# Designing an antibody Fv against a ferredoxin

The target is a ferredoxin from Halanaerobiaceae: MANPEDKFPENVRGPFFVDEGCISCGLCMEKAPYNFTFTVGDKHAIVNKQPETEEEQEQCMEALKSCPVDAIGFQ

The starting heavy and light variable domains, each numbered sequentially along its own chain: VH: EVQLQESGPSLVKPSQTLSLTCSVTGDSITSDQWSWIRKFPGNKLEYMGYIKLRGSAYYHPSLKSRISITRDTSKNQYYLQLNSVTTEDTATYYCARNPLDYWGQGTSVTVSS VL: DIVLTQSPATLSVTPGDSVSLSCRASQSIHFNLHWYQQKSHESPRLLIKYASTLESGIPSRFSGSGSGTDFTLSINSVETEDFGMYFCQQLFSLPLTFGGGTKLEIK

Backbone model:
């Protein structure tokens, strides 16, 4: 379960975040391409835009549920 | 350019603790996450674990009871400690930057009486 | 743990041949597969990220394809510096796992 105490500093402010458990699996960017991206060098994923529409919200929730290492959280 | 170099003993006796150092240049150890990997005789690679951005670590479940990965940010180094070694821990040990894009040269460790 | 099975174990070729190396995952990993080259007495070198993305500085004769469970590394016109071991590695789940390797050797 993702821990907000361990979120990466590059996440934009808001309820969705990626924590230090991320292993650079690209599934979240496939599920929510408008909201998740890799940092330079593909080191880990971050939230680069919080969802602005119902569609984006649903995609971010799907990314959260689908993350195989449970590195995506909602707070 | 990131460079990693492993150092430590090449021979360790069974039941002792294996201690290795990874020295990092060209990157700050607090800016990235860092792994240990080993390669057994016969070319089998095993991911051992990594130290996270804030200093806690993930460990492979099979090693969790005897492994420790730590760092010293003032020396720009991170460390592997593997307790209670057996001959089955004989391997070449690598340090690497996540997501495993830069690796050290590796250090060969033999566990033998 | 996700098991990666590489085949063949050894591939003997003449420089100039084109070859394909297989990596098969025990479950779907989508596109989350990296390929590494390791020559004798050297550390692994990242070749291909995310099944098909060529790492910067890697010759274009290397390419990767596949998704899900079946992946292929292709070398178009093997050169003498290409001989060595090739490993696939999944980054879909922890622990990260590697394939058993394919040795590419001169015929």
């Amino acid at each position: 379960m993702a821990n907000p105490e361990d979120k990466f500093p590059e996440n934009v402010r808001g309820p969705f975040f990626v924590d230090e458990g991320c292993i650079s699996c690209g599934l979240c960017m496939e599920k929510a391409p408008y909201n998740f991206t890799f940092t330079v060098g593909d080191k880990h994923a971050i939230v680069n835009k919080q969802p602005e529409t119902e569609e984006e919200q649903e995609q971010c929730m799907e990314a959260l549920k689908s993350c195989p290492v449970d590195a995506i959280g909602f707070q | 350019e990131v460079q990693l170099q492993e150092s430590g003993p090449s021979l360790v006796k069974p039941s002792q603790t294996l201690s290795l150092t990874c020295s990092v240049t060209g990157d700050s150890i607090t800016s990235d996450q860092w792994s240990w990997i080993r390669k057994f005789p016969g070319n089998k690679l095993e991911y051992m674990g990594y130290i996270k951005l804030r200093g806690s670590a993930y460990y492979h479940p099979s090693l969790k009871s005897r492994i420790s990965i730590t760092r010293d940010t003032s020396k720009n180094q991170y460390y592997l400690q593997l307790n209670s070694v057996t001959t089955e821990d004989t391997a070449t040990y690598y340090c690497a930057r996540n997501p495993l894009d830069y690796w050290g040269q590796g250090t060969s460790v033999t566990v033998s009486s | 743990d996700i098991v990666l099975t590489q085949s063949p174990a050894t591939l003997s070729v003449t420089p100039g041949d084109s070859v394909s190396l297989s990596c098969r995952a025990s479950q779907s990993i989508h596109f989350n597969l990296h390929w590494y080259q390791q020559k004798s007495h050297e550390s692994p070198r990242l070749l291909i990220k995310y099944a098909s993305t060529l790492e910067s500085g890697i010759p274009s004769r290397f390419s990767g394809s596949g998704s899900g469970t079946d992946f292929t590394l292709s070398i178009n016109s093997v050169e003498t510096e290409d001989f060595g071991m090739y490993f696939c590695q999944q980054l879909f789940s922890l622990p990260l796992t590697f394939g058993g390797g394919t040795k590419l050797e001169i015929k």

Every structure and binding outcome here is a computed prediction, and none has been measured.

## The central loops

Heavy Pro99 rests against target Asp42 and Lys43, while light Tyr50 hydrogen-bonds to the target Ser24 backbone and lies against Phe38 and Asp42. What happens with heavy P99Q and light Y50L together? Predicted binding is much weaker, and the model cannot place this mutant with confidence. Leucine lacks tyrosine's hydroxyl and glutamine may loosen the loop, but either substitution could be responsible.

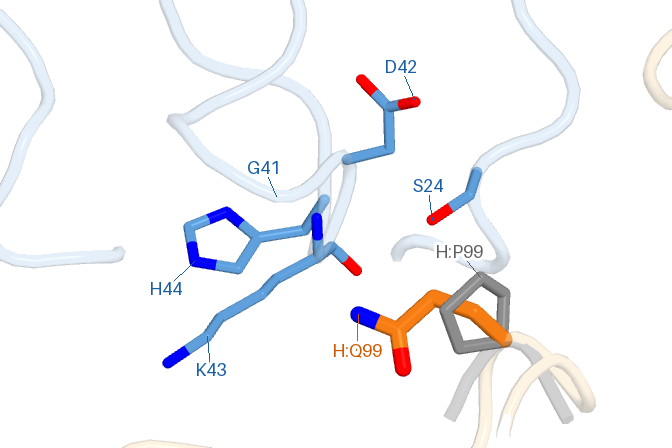
Heavy P99Q near target Asp42 and Lys43, with the old side chain gray, the new one orange and target residues blue. Dashes in these pictures mark polar contacts in a single prediction; only those that persist from model to model count as bonds in the text.

Light Leu91 sits against target Ser24. Does reshaping it with L91I matter? Predicted binding is about the same, so the starting design stays. Isoleucine touches target Ile23 instead, apparently trading one nonpolar contact for another.

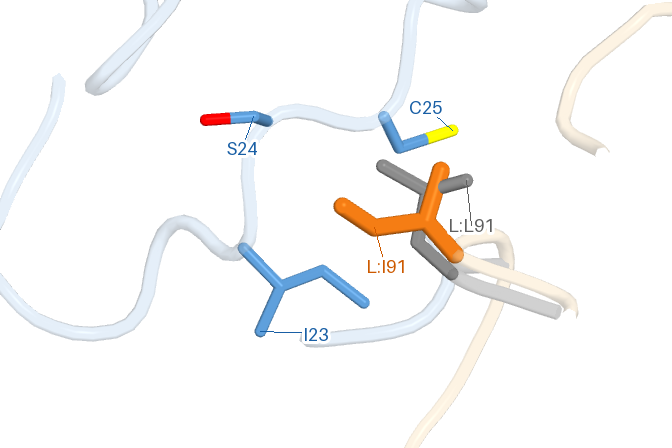
Light L91I beside target Ile23, Ser24 and Cys25.

Heavy Tyr50 hydrogen-bonds to the target Glu20 backbone. Heavy Arg54 forms a salt bridge with Glu20 and hydrogen-bonds to the backbone of target Asp6 and Lys7. How does a mutant with heavy Y50H and R54N fare? Predicted binding hardly changes, and neither is kept. His50 makes no lasting contact, but Asn54 hydrogen-bonds to Asp6 and preserves a bond from its own backbone to Glu20, which suggests the salt bridge is dispensable.

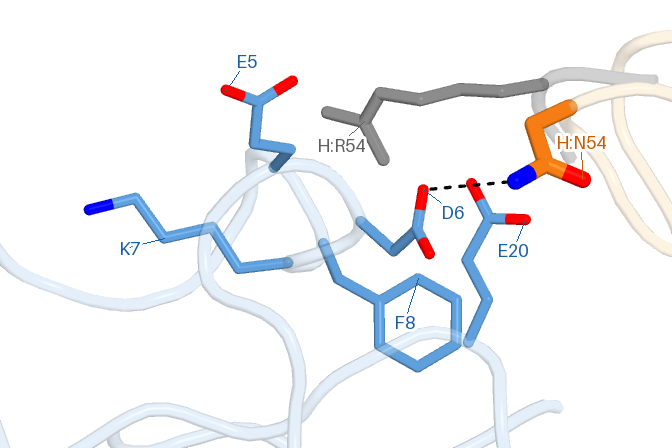
Heavy R54N near target Asp6, Lys7 and Glu20.

## Around target residues 22 to 30

Light Phe31 lies against target Gly26 and Glu30. What does F31P do? It makes predicted binding weaker and is dropped. Proline loses touch with the target, and its neighbours suffer too: light His30 leaves target Leu27, and light Asn32 loses its bond to the Gly26 backbone. Proline's constrained backbone probably distorts the loop.

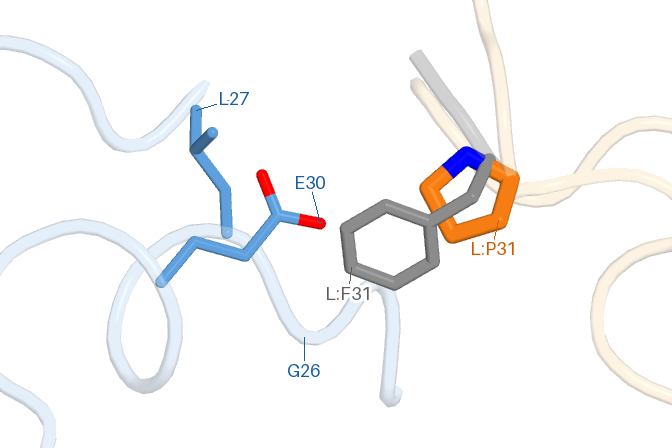
Light F31P facing target Gly26, Leu27 and Glu30.

Light Leu91 offers target Ser24 only a nonpolar surface. How does the polar substitution L91N compare? Predicted binding is stronger, making this mutant the best design so far. Asn91 hydrogen-bonds to the backbone of target Ile23 and Ser24, and light Asn32 shifts its bond from Gly26 to Cys25. The amide likely satisfies backbone groups that neither leucine nor isoleucine can pair with.

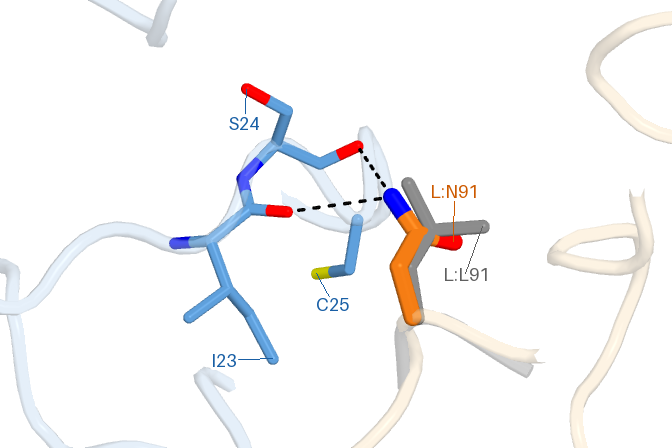
Light L91N beside target Ile23, Ser24 and Cys25.

Heavy Gln33 touches target Phe8, and light Asn32 rests on target Cys25 and bonds to its backbone. What follows from heavy Q33R with light N32S? The pair gives stronger predicted binding, and both join Asn91 in the best design so far. Arg33 hydrogen-bonds to target Ser24 and the backbone of Cys22 and Lys43, and lies along Ile23. Ser32 keeps the Cys25 contacts. Elsewhere, heavy Asp27 gains a salt bridge with target Lys43, and light His30 bonds to target Glu30. Arginine's reach and multiple hydrogen-bond donors are a plausible explanation, though serine may contribute.

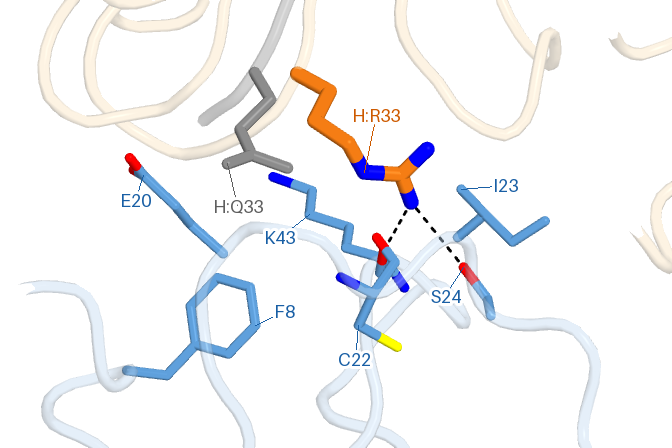
Heavy Q33R among target Phe8, Cys22, Ile23, Ser24 and Lys43.

Light Phe92 now covers target Leu27 and Pro68, while light Leu96 grazes target Ile23. What if they become F92W and L96T? This mutant is rejected, with much weaker predicted binding. Trp92 adds contact with Cys25 and Thr96 makes none that holds. Heavy Arg33 loses Ile23 and Ser24, and the Asp27 salt bridge disappears. A larger ring or a smaller residue at 96 may shift the interface enough to disturb these contacts.

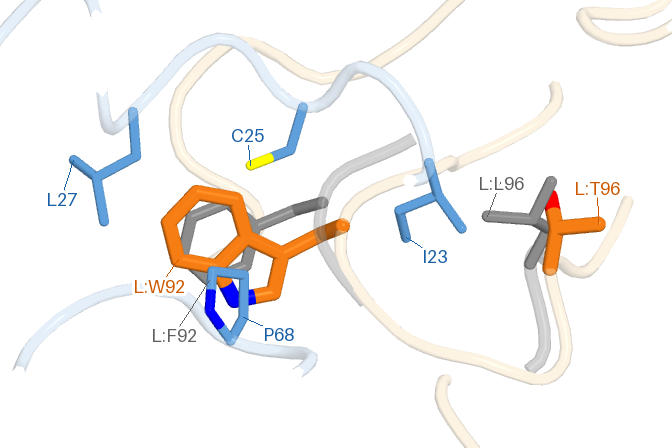
Light F92W and L96T near target Ile23, Cys25, Leu27 and Pro68.

Heavy Arg33 links target Cys22, Ile23, Ser24 and Lys43. What is the effect of R33L alone? Predicted binding becomes much weaker, so arginine stays. Leucine only brushes target Glu20 and Cys22, and the Asp27 salt bridge is lost. This single substitution supports the idea that the site needs a long side chain that donates hydrogen bonds.

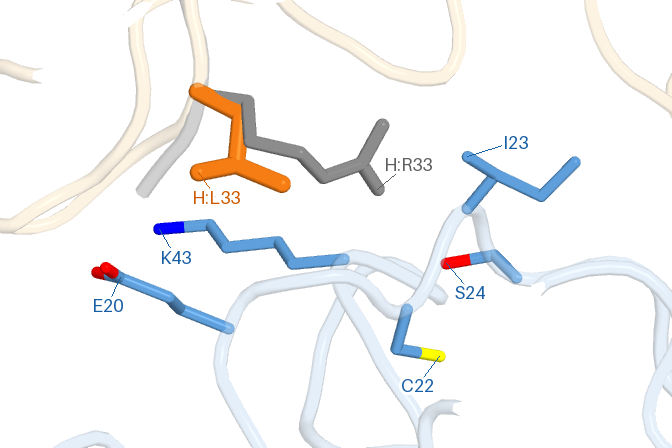
Heavy R33L near target Glu20, Cys22, Ile23, Ser24 and Lys43.

## The acidic patches and their partners

Heavy Arg54 engages target Asp6, Lys7 and Glu20, and light Asn91 bonds to the Ile23 and Ser24 backbone. Where do heavy R54W and light N91E lead? They lead to much weaker predicted binding, with no reliable pose, and are discarded. Tryptophan may be too bulky where arginine and asparagine both fit, and charged glutamate cannot donate hydrogen bonds as Asn91 does. Their effects cannot be separated.

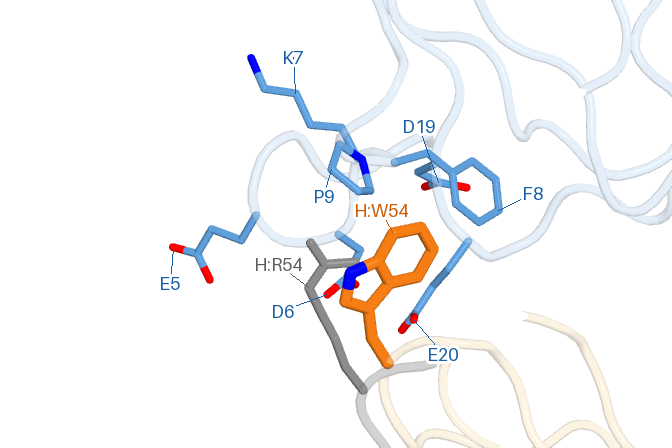
Heavy R54W, laid onto the earlier design's pose, near target Asp6, Lys7 and Glu20.

Heavy Lys52 leans on target Glu20, and light Leu94 touches target Ile23 and Val69. How do heavy K52D and light L94I change things? Predicted binding is far weaker than for the best design so far. Asp52 scarcely reaches Glu20, Ile94 keeps only Val69, and heavy Arg54 loses hydrogen bonds to Asp6, Lys7 and Glu20. Repulsion between Asp52 and this acidic patch is plausible, although the lost Ile23 contact may also matter.

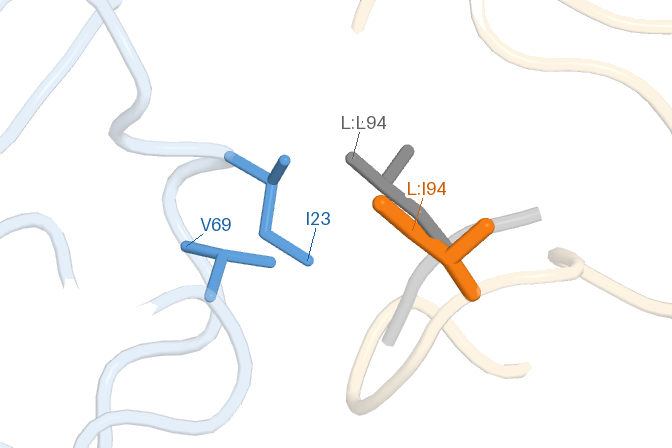
Light L94I beside target Ile23 and Val69.

Target Asp42 meets heavy Pro99 and forms a salt bridge with light Lys49. What comes of heavy P99E with light K49L? The result is much weaker predicted binding, and neither is retained. Glu99 touches target Lys43 instead, Leu49 has no stable partner, and heavy Arg33 loses Ile23 and Ser24. Removing a positive charge and adding a negative one near Asp42 probably suits this surface poorly.

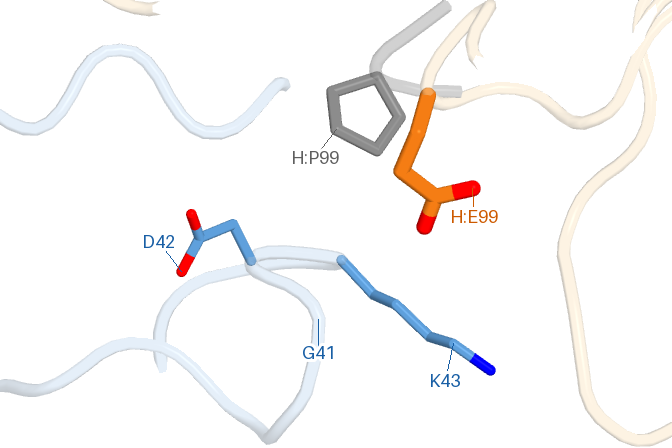
Heavy P99E near target Gly41, Asp42 and Lys43.

Heavy Asp27 pairs with target Lys43, and light Ser32 bonds to the target Cys25 backbone. What about heavy D27A and light S32E? Predicted binding comes out weaker, so the best design so far stands. Ala27 cannot form the salt bridge, Glu32 touches Cys25 without bonding to it, and heavy Arg33 again loses Ile23 and Ser24. Any of these losses could contribute.

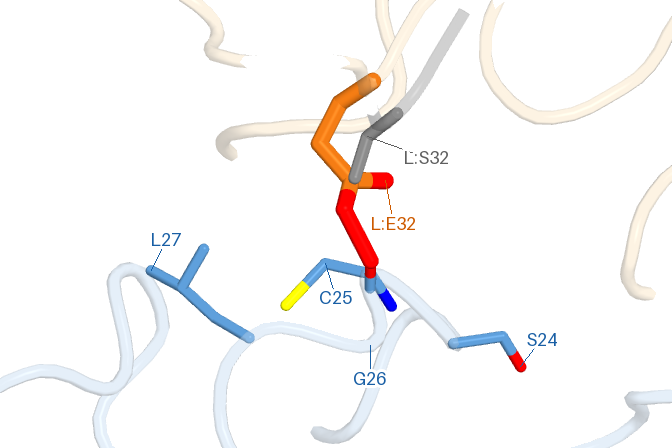
Light S32E beside target Ser24, Cys25, Gly26 and Leu27.

## Beside target Ile23 and Cys25

Heavy Tyr50 by now only skims target Gly21 and Ile23, and light Leu96 just reaches Ile23. What do heavy Y50H and light L96E bring? Predicted binding is stronger, and this mutant becomes the best design so far. Both new residues merely brush Ile23. Heavy Asp32 gains contact with target His44, while heavy Arg54 loses its Glu20 salt bridge. These contacts do not clearly explain the gain, and neither substitution can be credited alone.

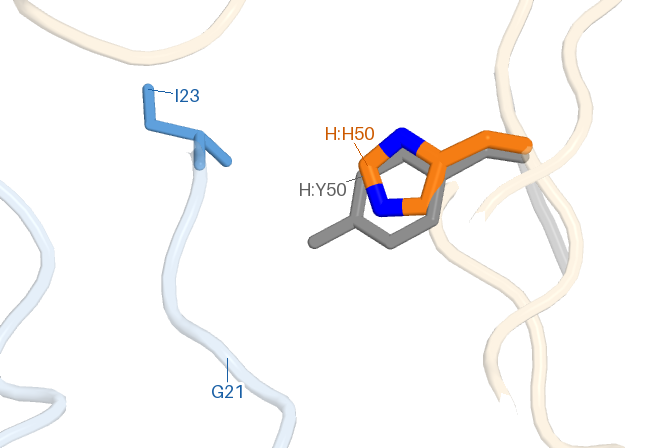
Heavy Y50H near target Gly21 and Ile23.

Light Ser32 still rests on target Cys25 and bonds to its backbone. How does the longer, nonpolar side chain of S32M fare? Weaker predicted binding leaves serine in place. Methionine spreads over target Cys25, Gly26 and Leu27 but loses the hydrogen bond. Light His30 also loses its bond to Glu30, and light Phe92 leaves Leu27. With asparagine and serine bonding here, and glutamate and methionine failing to, the position seems to suit a small polar residue.

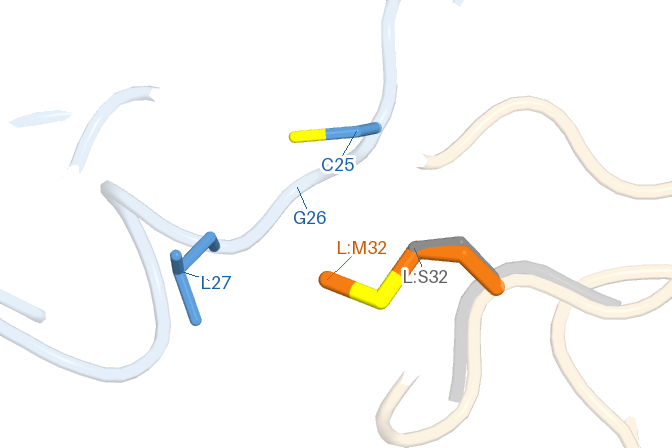
Light S32M beside target Cys25, Gly26 and Leu27.

Light Phe31 lies against target Glu30. Does F31N make a difference? Predicted binding is essentially unchanged, and phenylalanine is kept. Asn31 only grazes target Cys25, so the ring appears to contribute little. That fits the idea that proline's earlier cost came from its effect on the loop.

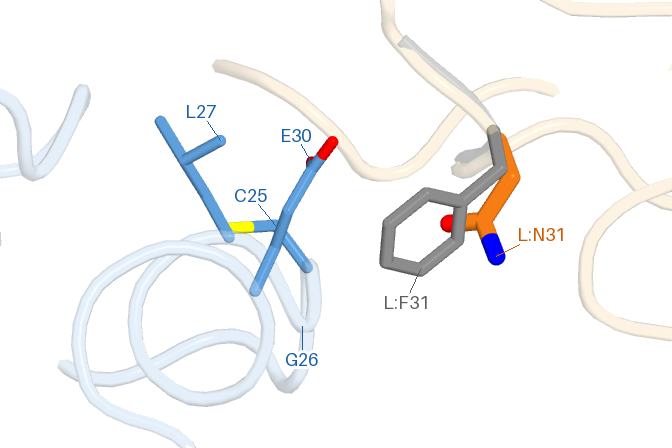
Light F31N near target Cys25, Gly26, Leu27 and Glu30.

## The whole interface

The best design overall carries heavy Q33R and Y50H with light N32S, L91N and L96E. Its interface is modelled with confidence, and its predicted binding is much stronger than that of the starting design.

Its sequence is: VH: EVQLQESGPSLVKPSQTLSLTCSVTGDSITSDRWSWIRKFPGNKLEYMGHIKLRGSAYYHPSLKSRISITRDTSKNQYYLQLNSVTTEDTATYYCARNPLDYWGQGTSVTVSS VL: DIVLTQSPATLSVTPGDSVSLSCRASQSIHFSLHWYQQKSHESPRLLIKYASTLESGIPSRFSGSGSGTDFTLSINSVETEDFGMYFCQQNFSLPETFGGGTKLEIK

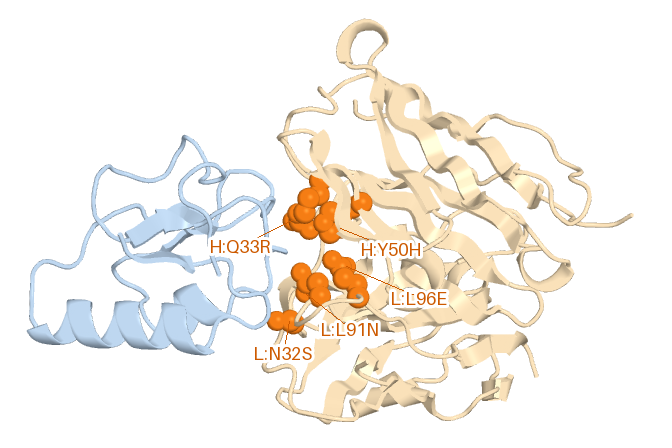
The final complex, with the target pale blue, the binder pale orange and side chains that differ from the start as orange spheres.

## What this target wants

Above all, the predictions favor hydrogen bonds to the target loop from Cys22 to Cys25, largely to its backbone. These come from a long arginine at heavy 33, a neutral amide at light 91 and a small polar residue at light 32.

Around this core, they favor keeping light Phe92 on target Leu27 and Pro68, and light Leu94 on target Ile23 and Val69. They also favor keeping light Lys49, light Tyr50 and heavy Pro99 by target Asp42, heavy Asp27 by target Lys43, and heavy Lys52 by target Glu20. All of these were changed only in pairs, so their individual importance is less certain. Heavy His50 and light Glu96 are favored together, for unclear reasons, while heavy 54 and light 31 appear to tolerate asparagine.

The predictions argue against nonpolar replacements for the core hydrogen bonders, proline at light 31 and, more tentatively, new negative charges near target Glu20 or Asp42. Added contact area does not appear to make up for lost hydrogen bonds to the central loop.